Q: The target is a PemK/MazF family toxin from a type II toxin-antitoxin system of Gammaproteobacteria: MLKFQPKANTIVMCDFKGFIVPEMVKNRPALVIKKNNQNAKLVTILPISTTKPEPMSEMHIPIAGPIDGKEAWIKCDMLTTVCIERLDRLKIRKDNKNEWVVKSLEDETFELVKKTIAKYFNF

The starting design is a 64-residue minibinder: QFRISAESFELMKRLSREQLEEFFHDLRGLVDPSELNARSFHSYLKQFVEVAEEEEEEEEEENQ

The predicted pose of the binder on its target:
Amino acid sequence: MLKFQPKANTIVMCDFKGFIVPEMVKNRPALVIKKNNQNAKLVTILPISTTKPEPMSEMHIPIAGPIDGKEAWIKCDMLTTVCIERLDRLKIRKDNKNEWVVKSLEDETFELVKKTIAKYFNF
Amino acid sequence: QFRISAESFELMKRLSREQLEEFFHDLRGLVDPSELNARSFHSYLKQFVEVAEEEEEEEEEENQ
């Protein structure tokens, strides 16, 4: 698990144990949107789906999958605040071994994500 | 650049070599360099040590 807050635009693994379908309920990648400035154990995230959303909407942003490069989708309508204890670094397979890495989106893509969140909330 | 405080050095002594390597690896990947100074470095280190010691306590309780 992570021991302190990741910065905005960090892609991490999140354990959604205890969530209820149709919430996210699996161990999945997530994008950090904001560190909580008042509680150093809290961050606000968006889940990243490796399953194509049906139906697709403007709230789903396609990206290259952070683990395997296969297509994935940021779900901008599922903003969630979690404890850092749910978070971990990405595990990437390299030469038949697992390697822990930290990834982020290109700046233009992260700006689009922030705009899409704002649109969802009518800001 | 910043100088690491004496209080931070004392906290670093509480970590194993592996934990210290993890701390610096996480610091490089998870923290914006522009926010780092002697005070924020100490705050991240303090939280790292506190969480790491909580994990050790939980493991001991599970093994009892």
């Amino acid at each position: 698990m992570l021991k302190f807050q990741p910065k905005a635009n960090t892609i991490v693994m999140c354990d959604f144990k205890g969530f209820i379908v149709p919430e996210m309920v699996k161990n999945r990648p997530a994008l950090v949107i904001k560190k909580n400035n008042q509680n150093a154990k809290l961050v606000t995230i968006l889940p990243i789906s490796t399953t194509k959303p049906e139906p697709m909407s403007e709230m789903h942003i396609p990206i290259a999958g952070p683990i395997d490069g296969k297509e994935a989708w940021i779900k901008c309508d599922m903003l969630t605040t979690v404890c850092i204890e749910r978070l971990d670094r990405l595990k990437i397979r390299k030469d038949n071994k697992n390697e822990w890495v930290v990834k982020s989106l290109e700046d233009e893509t992260f700006e689009l994500v922030k705009k899409t969140i704002a649109k969802y909330f009518n800001f | 650049q910043f100088r690491i405080s004496a209080e931070s050095f004392e906290l670093m002594k509480r970590l194993s070599r592996e934990q210290l390597e993890e701390f610096f690896h996480d610091l490089r990947g998870l923290v914006d360099p522009s926010e780092l100074n002697a005070r924020s470095f100490h705050s991240y280190l303090k939280q790292f040590v506190e969480v790491a010691e909580e994990e050790e306590e939980e493991e001991e309780e599970e093994n009892q």

How does it sit?

A: Its second and third helices and their connecting loop gather around target Phe4, with salt bridges to target Lys3, Lys35, Lys41 and Arg89. All structures and outcomes here are computed, not measured. Each design is compared with the best so far, called the reference.

Q: Binder glutamate 10, in the first helix, has no steady target contact. Does mutating it to alanine tend to improve or spoil binding?

A: It seems to do neither in the predictions, so the reference stays. Alanine makes no steady contact either, which probably explains the indifference.

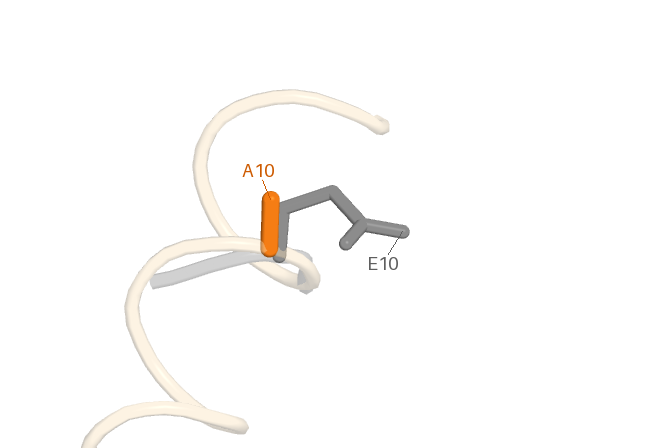
Glutamate 10 to alanine, with no target residue near enough to draw; close-ups show old side chains gray, new ones orange and target residues blue. Only one of the repeated predictions is pictured each time, with dashes for its possible hydrogen bonds; the description keeps to bonds found in a majority of the models.

Q: Binder Gln47, in the third helix, hydrogen-bonds to the backbone of target Lys3 and Ala40 and rests against Phe4 and Ala40. Up, down or flat for glutamine 47 to leucine?

A: Predicted binding goes far down, and the binder has no reliable placement. Leucine's side chain cannot form those hydrogen bonds, which may be the cause.

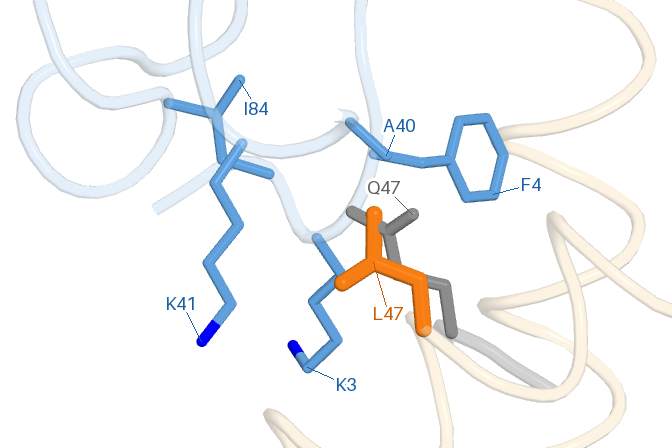
Glutamine 47 to leucine, near target Lys3, Phe4 and Ala40.

Q: Binder Glu35, in the loop, forms a salt bridge with target Lys35. Which way does glutamate 35 to tyrosine shift affinity?

A: Downward, the prediction says. Tyrosine finds no lasting contact, so the charge pair seems to be lost without compensation.

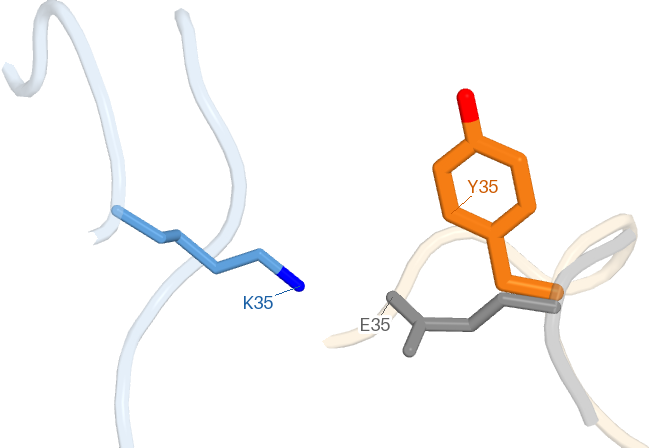
Glutamate 35 to tyrosine, beside target Lys35.

Q: Binder Asp26 touches target Phe4 and pairs with Arg89, while binder Glu55 touches target Met1 and pairs with Lys3. Do aspartate 26 to valine, glutamate 55 to alanine and the hydrogen-bonding glutamine 47 to tyrosine together help or hurt?

A: They are predicted to hurt badly, leaving no dependable pose. Removing salt bridges and hydrogen bonds together is a plausible cause, but no single mutation can be blamed.

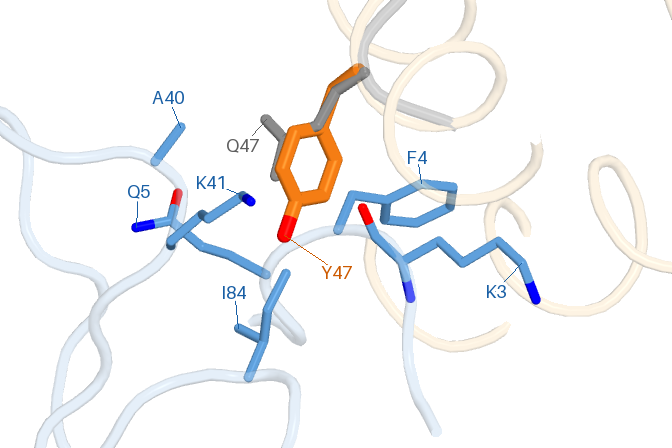
Glutamine 47 to tyrosine, laid onto the reference pose near target Lys3, Phe4 and Ala40.

Q: Binder Gly29, in the second helix, grazes target Lys7 and Val102. Up, down or flat for glycine 29 to glutamate, with glutamate 55 to aspartate at the bridge to target Lys3?

A: Down, as modelled. Glu29 pairs with target Arg89 and meets Val102, but Asp55 hardly reaches target Met1 and Lys3. The shorter acid may lose more than the new bridge supplies.

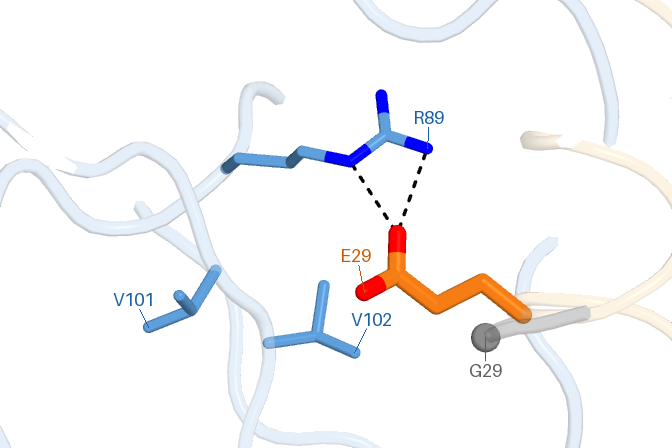
Glycine 29 to glutamate, with target Arg89, Val101 and Val102.

Q: Binder Phe23, in the second helix, and Val31, in the loop, both lie against target Phe4. Where do phenylalanine 23 to valine and valine 31 to threonine send affinity?

A: Steeply downward in the prediction, with the pose left uncertain. A smaller side chain and a more polar one probably make a poorer pocket for the target's ring, though their effects are not separated.

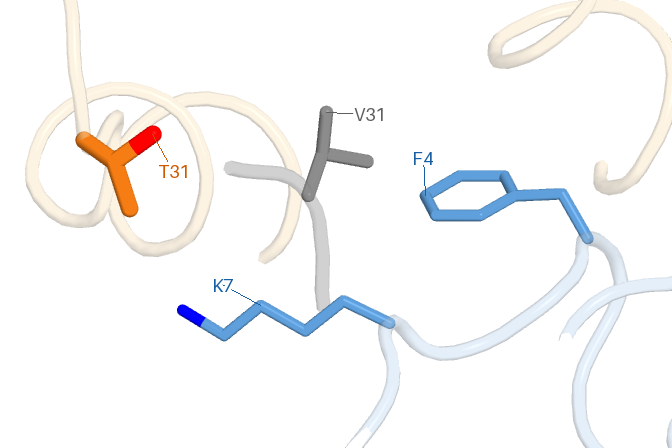
Valine 31 to threonine, laid onto the reference pose near target Phe4 and Lys7.

Q: Take the loop's contacts with target Phe4 and Lys35. Do valine 31 to isoleucine and glutamate 35 to arginine improve or spoil binding?

A: They are expected to spoil it. Ile31 still meets target Phe4, but Arg35 has no stable partner, presumably because a positive side chain cannot pair with lysine.

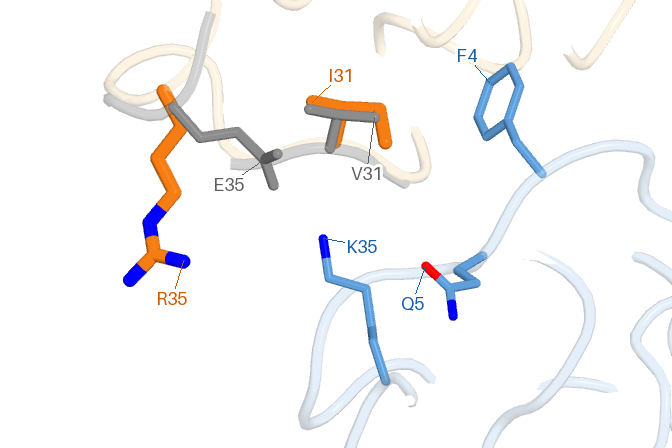
Valine 31 to isoleucine and glutamate 35 to arginine, with target Phe4, Gln5 and Lys35.

Q: And valine 31 to isoleucine alone, beside target Phe4: up, down or flat?

A: Computed binding goes down, here without a trustworthy pose. The pocket may have little room for an extra carbon, so arginine need not account for the whole previous loss.

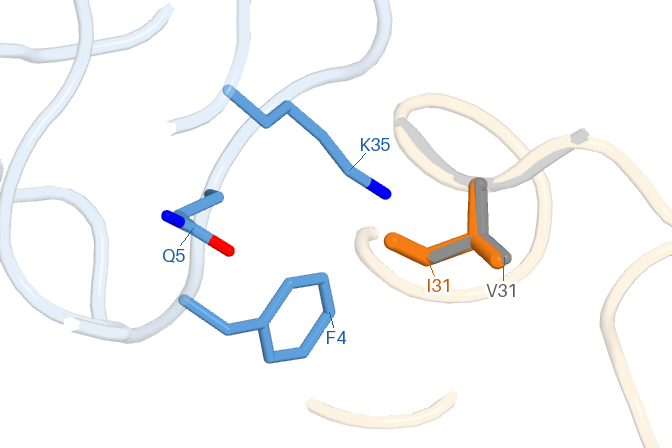
Valine 31 to isoleucine, with target Phe4, Gln5 and Lys35.

Q: Binder Leu30, in the second helix, contacts target Leu2, Phe4, Pro6 and Val102, and its backbone hydrogen-bonds to that of Lys7. Binder Ala52, in the third, touches target Lys3. Which way do leucine 30 to tyrosine and alanine 52 to valine move affinity?

A: Upward, by prediction, and this becomes the reference. Tyr30 trades target Phe4 for Thr10 and Arg89 and keeps the other contacts, while Val52 stays against target Lys3. Elsewhere, binder Glu22 gains target Trp100, and binder Glu55 loses its salt bridge. The longer, polar-tipped ring may suit this partly polar patch, but either mutation could contribute.

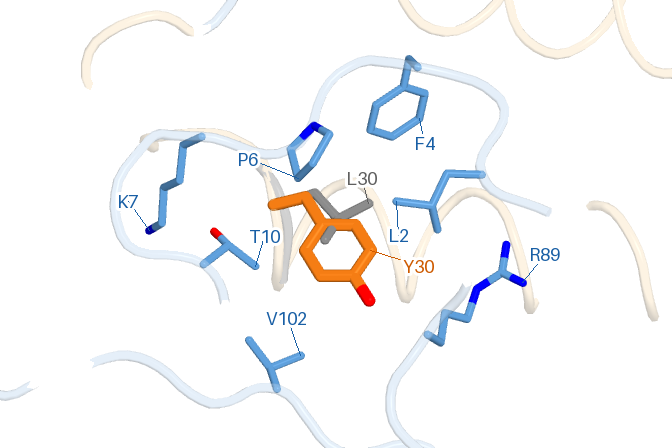
Leucine 30 to tyrosine, among target Leu2, Phe4, Pro6, Thr10, Arg89 and Val102.

Q: Binder Phe48, in the third helix, leans on target Lys3 and Phe4. Does phenylalanine 48 to methionine help or harm?

A: It greatly harms predicted binding. Met48 keeps only target Lys3, which binder Val52 no longer touches. A flexible chain apparently cannot replace the ring against target Phe4.

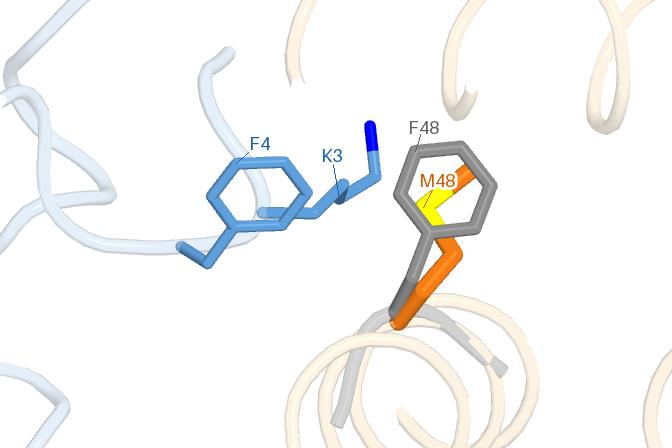
Phenylalanine 48 to methionine, with target Lys3 and Phe4.

Q: Binder Tyr30 covers target Leu2, Pro6, Thr10, Arg89 and Val102. Up, down or flat for tyrosine 30 to glutamate?

A: Far down in the modelling, with no settled placement. Despite the nearby arginine, a charged side chain probably suits the patch's nonpolar residues poorly.

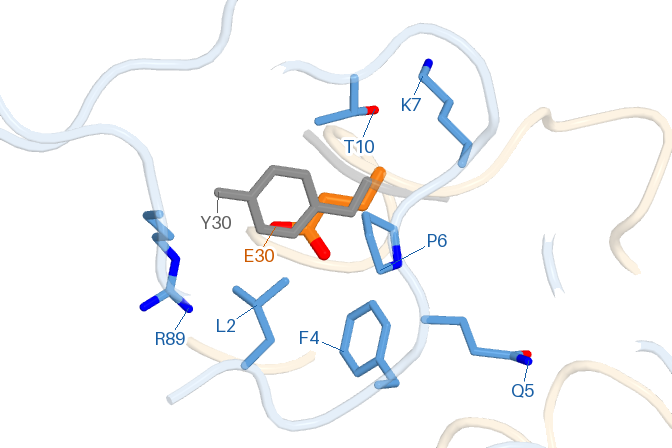
Tyrosine 30 to glutamate, near target Leu2, Pro6, Thr10 and Arg89.

Q: Consider tyrosine 30 to leucine on that patch, glutamate 35 to lysine opposite target Lys35, and valine 52 to tyrosine against target Lys3. Where does affinity go?

A: It is predicted to fall sharply, and no convincing pose emerges. Facing positive charges, lost ring contacts and crowding at binder position 52 could each contribute.

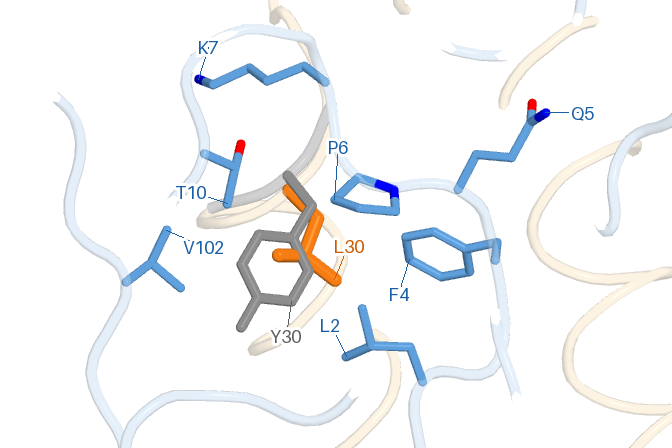
Tyrosine 30 to leucine, near target Leu2, Phe4, Pro6 and Val102.

Q: Binder Val51, in the third helix, rests on target Lys3. Does valine 51 to glycine improve or spoil binding?

A: It improves predicted binding and joins the reference. Gly51 only brushes target Lys3, while binder Glu55 regains its bridge to that lysine. Binder Glu22 loses its own bridge there, and binder Gln47 loses its hydrogen bonds. Less bulk may let the helix settle differently, but these mixed changes do not clearly explain the gain.

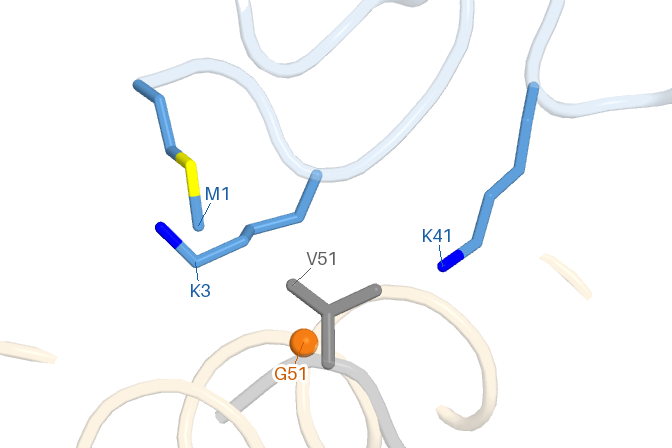
Valine 51 to glycine, with target Met1, Lys3 and Lys41.

Q: Binder His25, in the second helix, touches target Trp100. In the third, Ser40 has no steady contact, and Glu54 pairs with target Lys41 but lies near target Glu85. Up, down or flat for histidine 25 to phenylalanine, serine 40 to threonine and glutamate 54 to lysine?

A: Up, as computed, and all three are carried forward. Phe25 spreads across target Arg89, Trp100, Val101 and Val102. Binder Lys54 pairs with target Glu85, while binder Thr40 stays out of steady contact. Broader packing and repulsion turned into attraction are both plausible reasons, though neither is isolated.

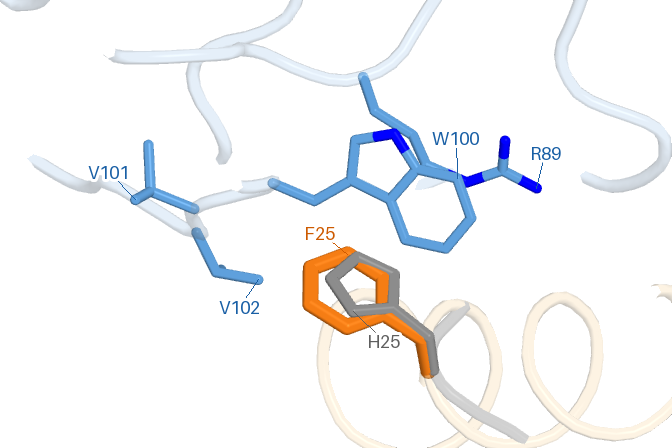
Histidine 25 to phenylalanine, with target Arg89, Trp100, Val101 and Val102.

Q: Binder Gly51 just skims target Lys3. In this reference, which way does glycine 51 to valine shift affinity?

A: Far downward, according to the prediction. Valine presses on target Lys3 again and other contacts with that lysine return, yet binder Lys54 loses target Glu85. Bulk here may hold the helix in a less favorable position, even as it adds contacts.

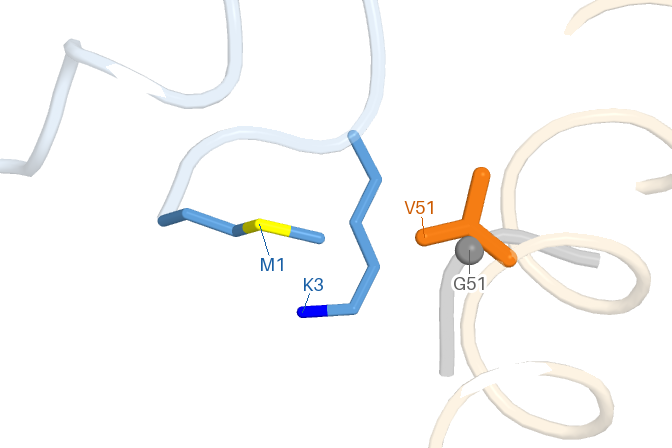
Glycine 51 to valine, with target Met1 and Lys3.

Q: Binder Phe25 covers the patch around target Trp100, and binder Leu27 touches target Phe4. Do phenylalanine 25 to lysine and leucine 27 to proline help or hurt?

A: They severely hurt modelled binding, and the pose is unresolved. Proline may disrupt the second helix, and lysine gives up the aromatic surface; either might be responsible.

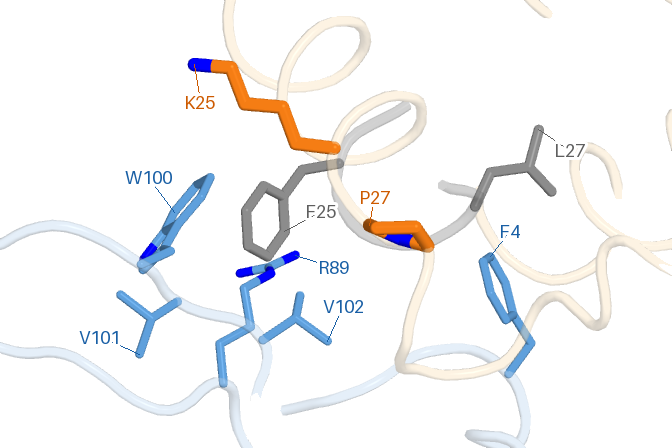
Phenylalanine 25 to lysine and leucine 27 to proline, laid onto the reference pose near target Phe4, Arg89 and Trp100.

Q: Binder Tyr44 and Gln47 now both rest on target Phe4, and binder Tyr30 covers the patch around target Pro6. Up, down or flat for tyrosine 30 to tryptophan, tyrosine 44 to methionine and glutamine 47 to proline?

A: Expected binding goes far down. Trp30 gains target Phe4 but loses Thr10 and Val102. Binder Met44 keeps target Phe4, whereas binder Pro47 and Phe48 lose it, and the bridge from binder Lys54 disappears. Proline may distort the third helix, though its share is unknown.

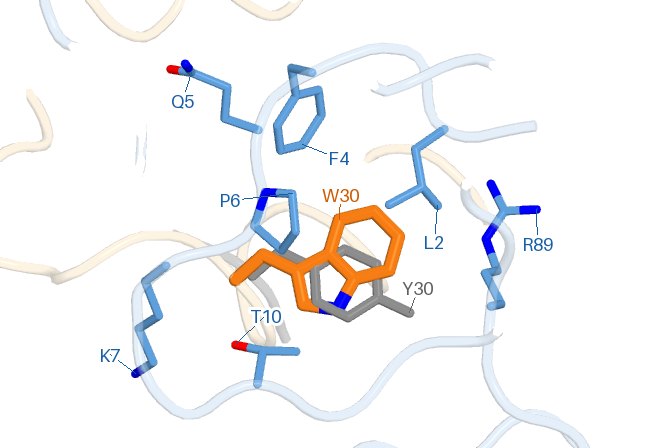
Tyrosine 30 to tryptophan, near target Leu2, Phe4, Pro6 and Arg89.

Q: Which design is best overall?

A: The one carrying Phe25, Tyr30, Thr40, Gly51, Val52 and Lys54: QFRISAESFELMKRLSREQLEEFFFDLRGYVDPSELNARTFHSYLKQFVEGVEKEEEEEEEENQ

It is predicted to bind far better than the start, with a confidently modelled interface.

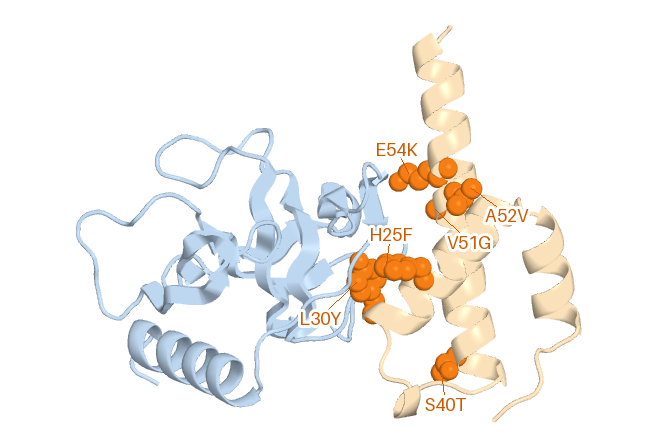
The final complex, with the target pale blue, the binder pale orange and side chains that differ from the start as orange spheres.

Q: What does this target want from a binder?

A: The predictions favor a largely nonpolar pocket around target Phe4, lined by binder Phe23, Leu27, Val31, Tyr44 and Phe48, with Asp26 and Gln47 alongside. Single mutations support valine at 31, glutamine at 47 and an aromatic ring at 48. Rings at binder positions 25 and 30 extend the interface over target Pro6, Arg89, Trp100 and Val102, although both arrive with other mutations.

They also favor glycine at binder position 51 and complementary charges: acids at 22 and 26 for target Arg89, at 35 for target Lys35 and at 55 for target Lys3, and lysine at 54 for target Glu85. They disfavor losing the acid at 35, placing one at 30 or restoring valine at 51 and, on evidence from combined mutations only, putting proline in either contacting helix.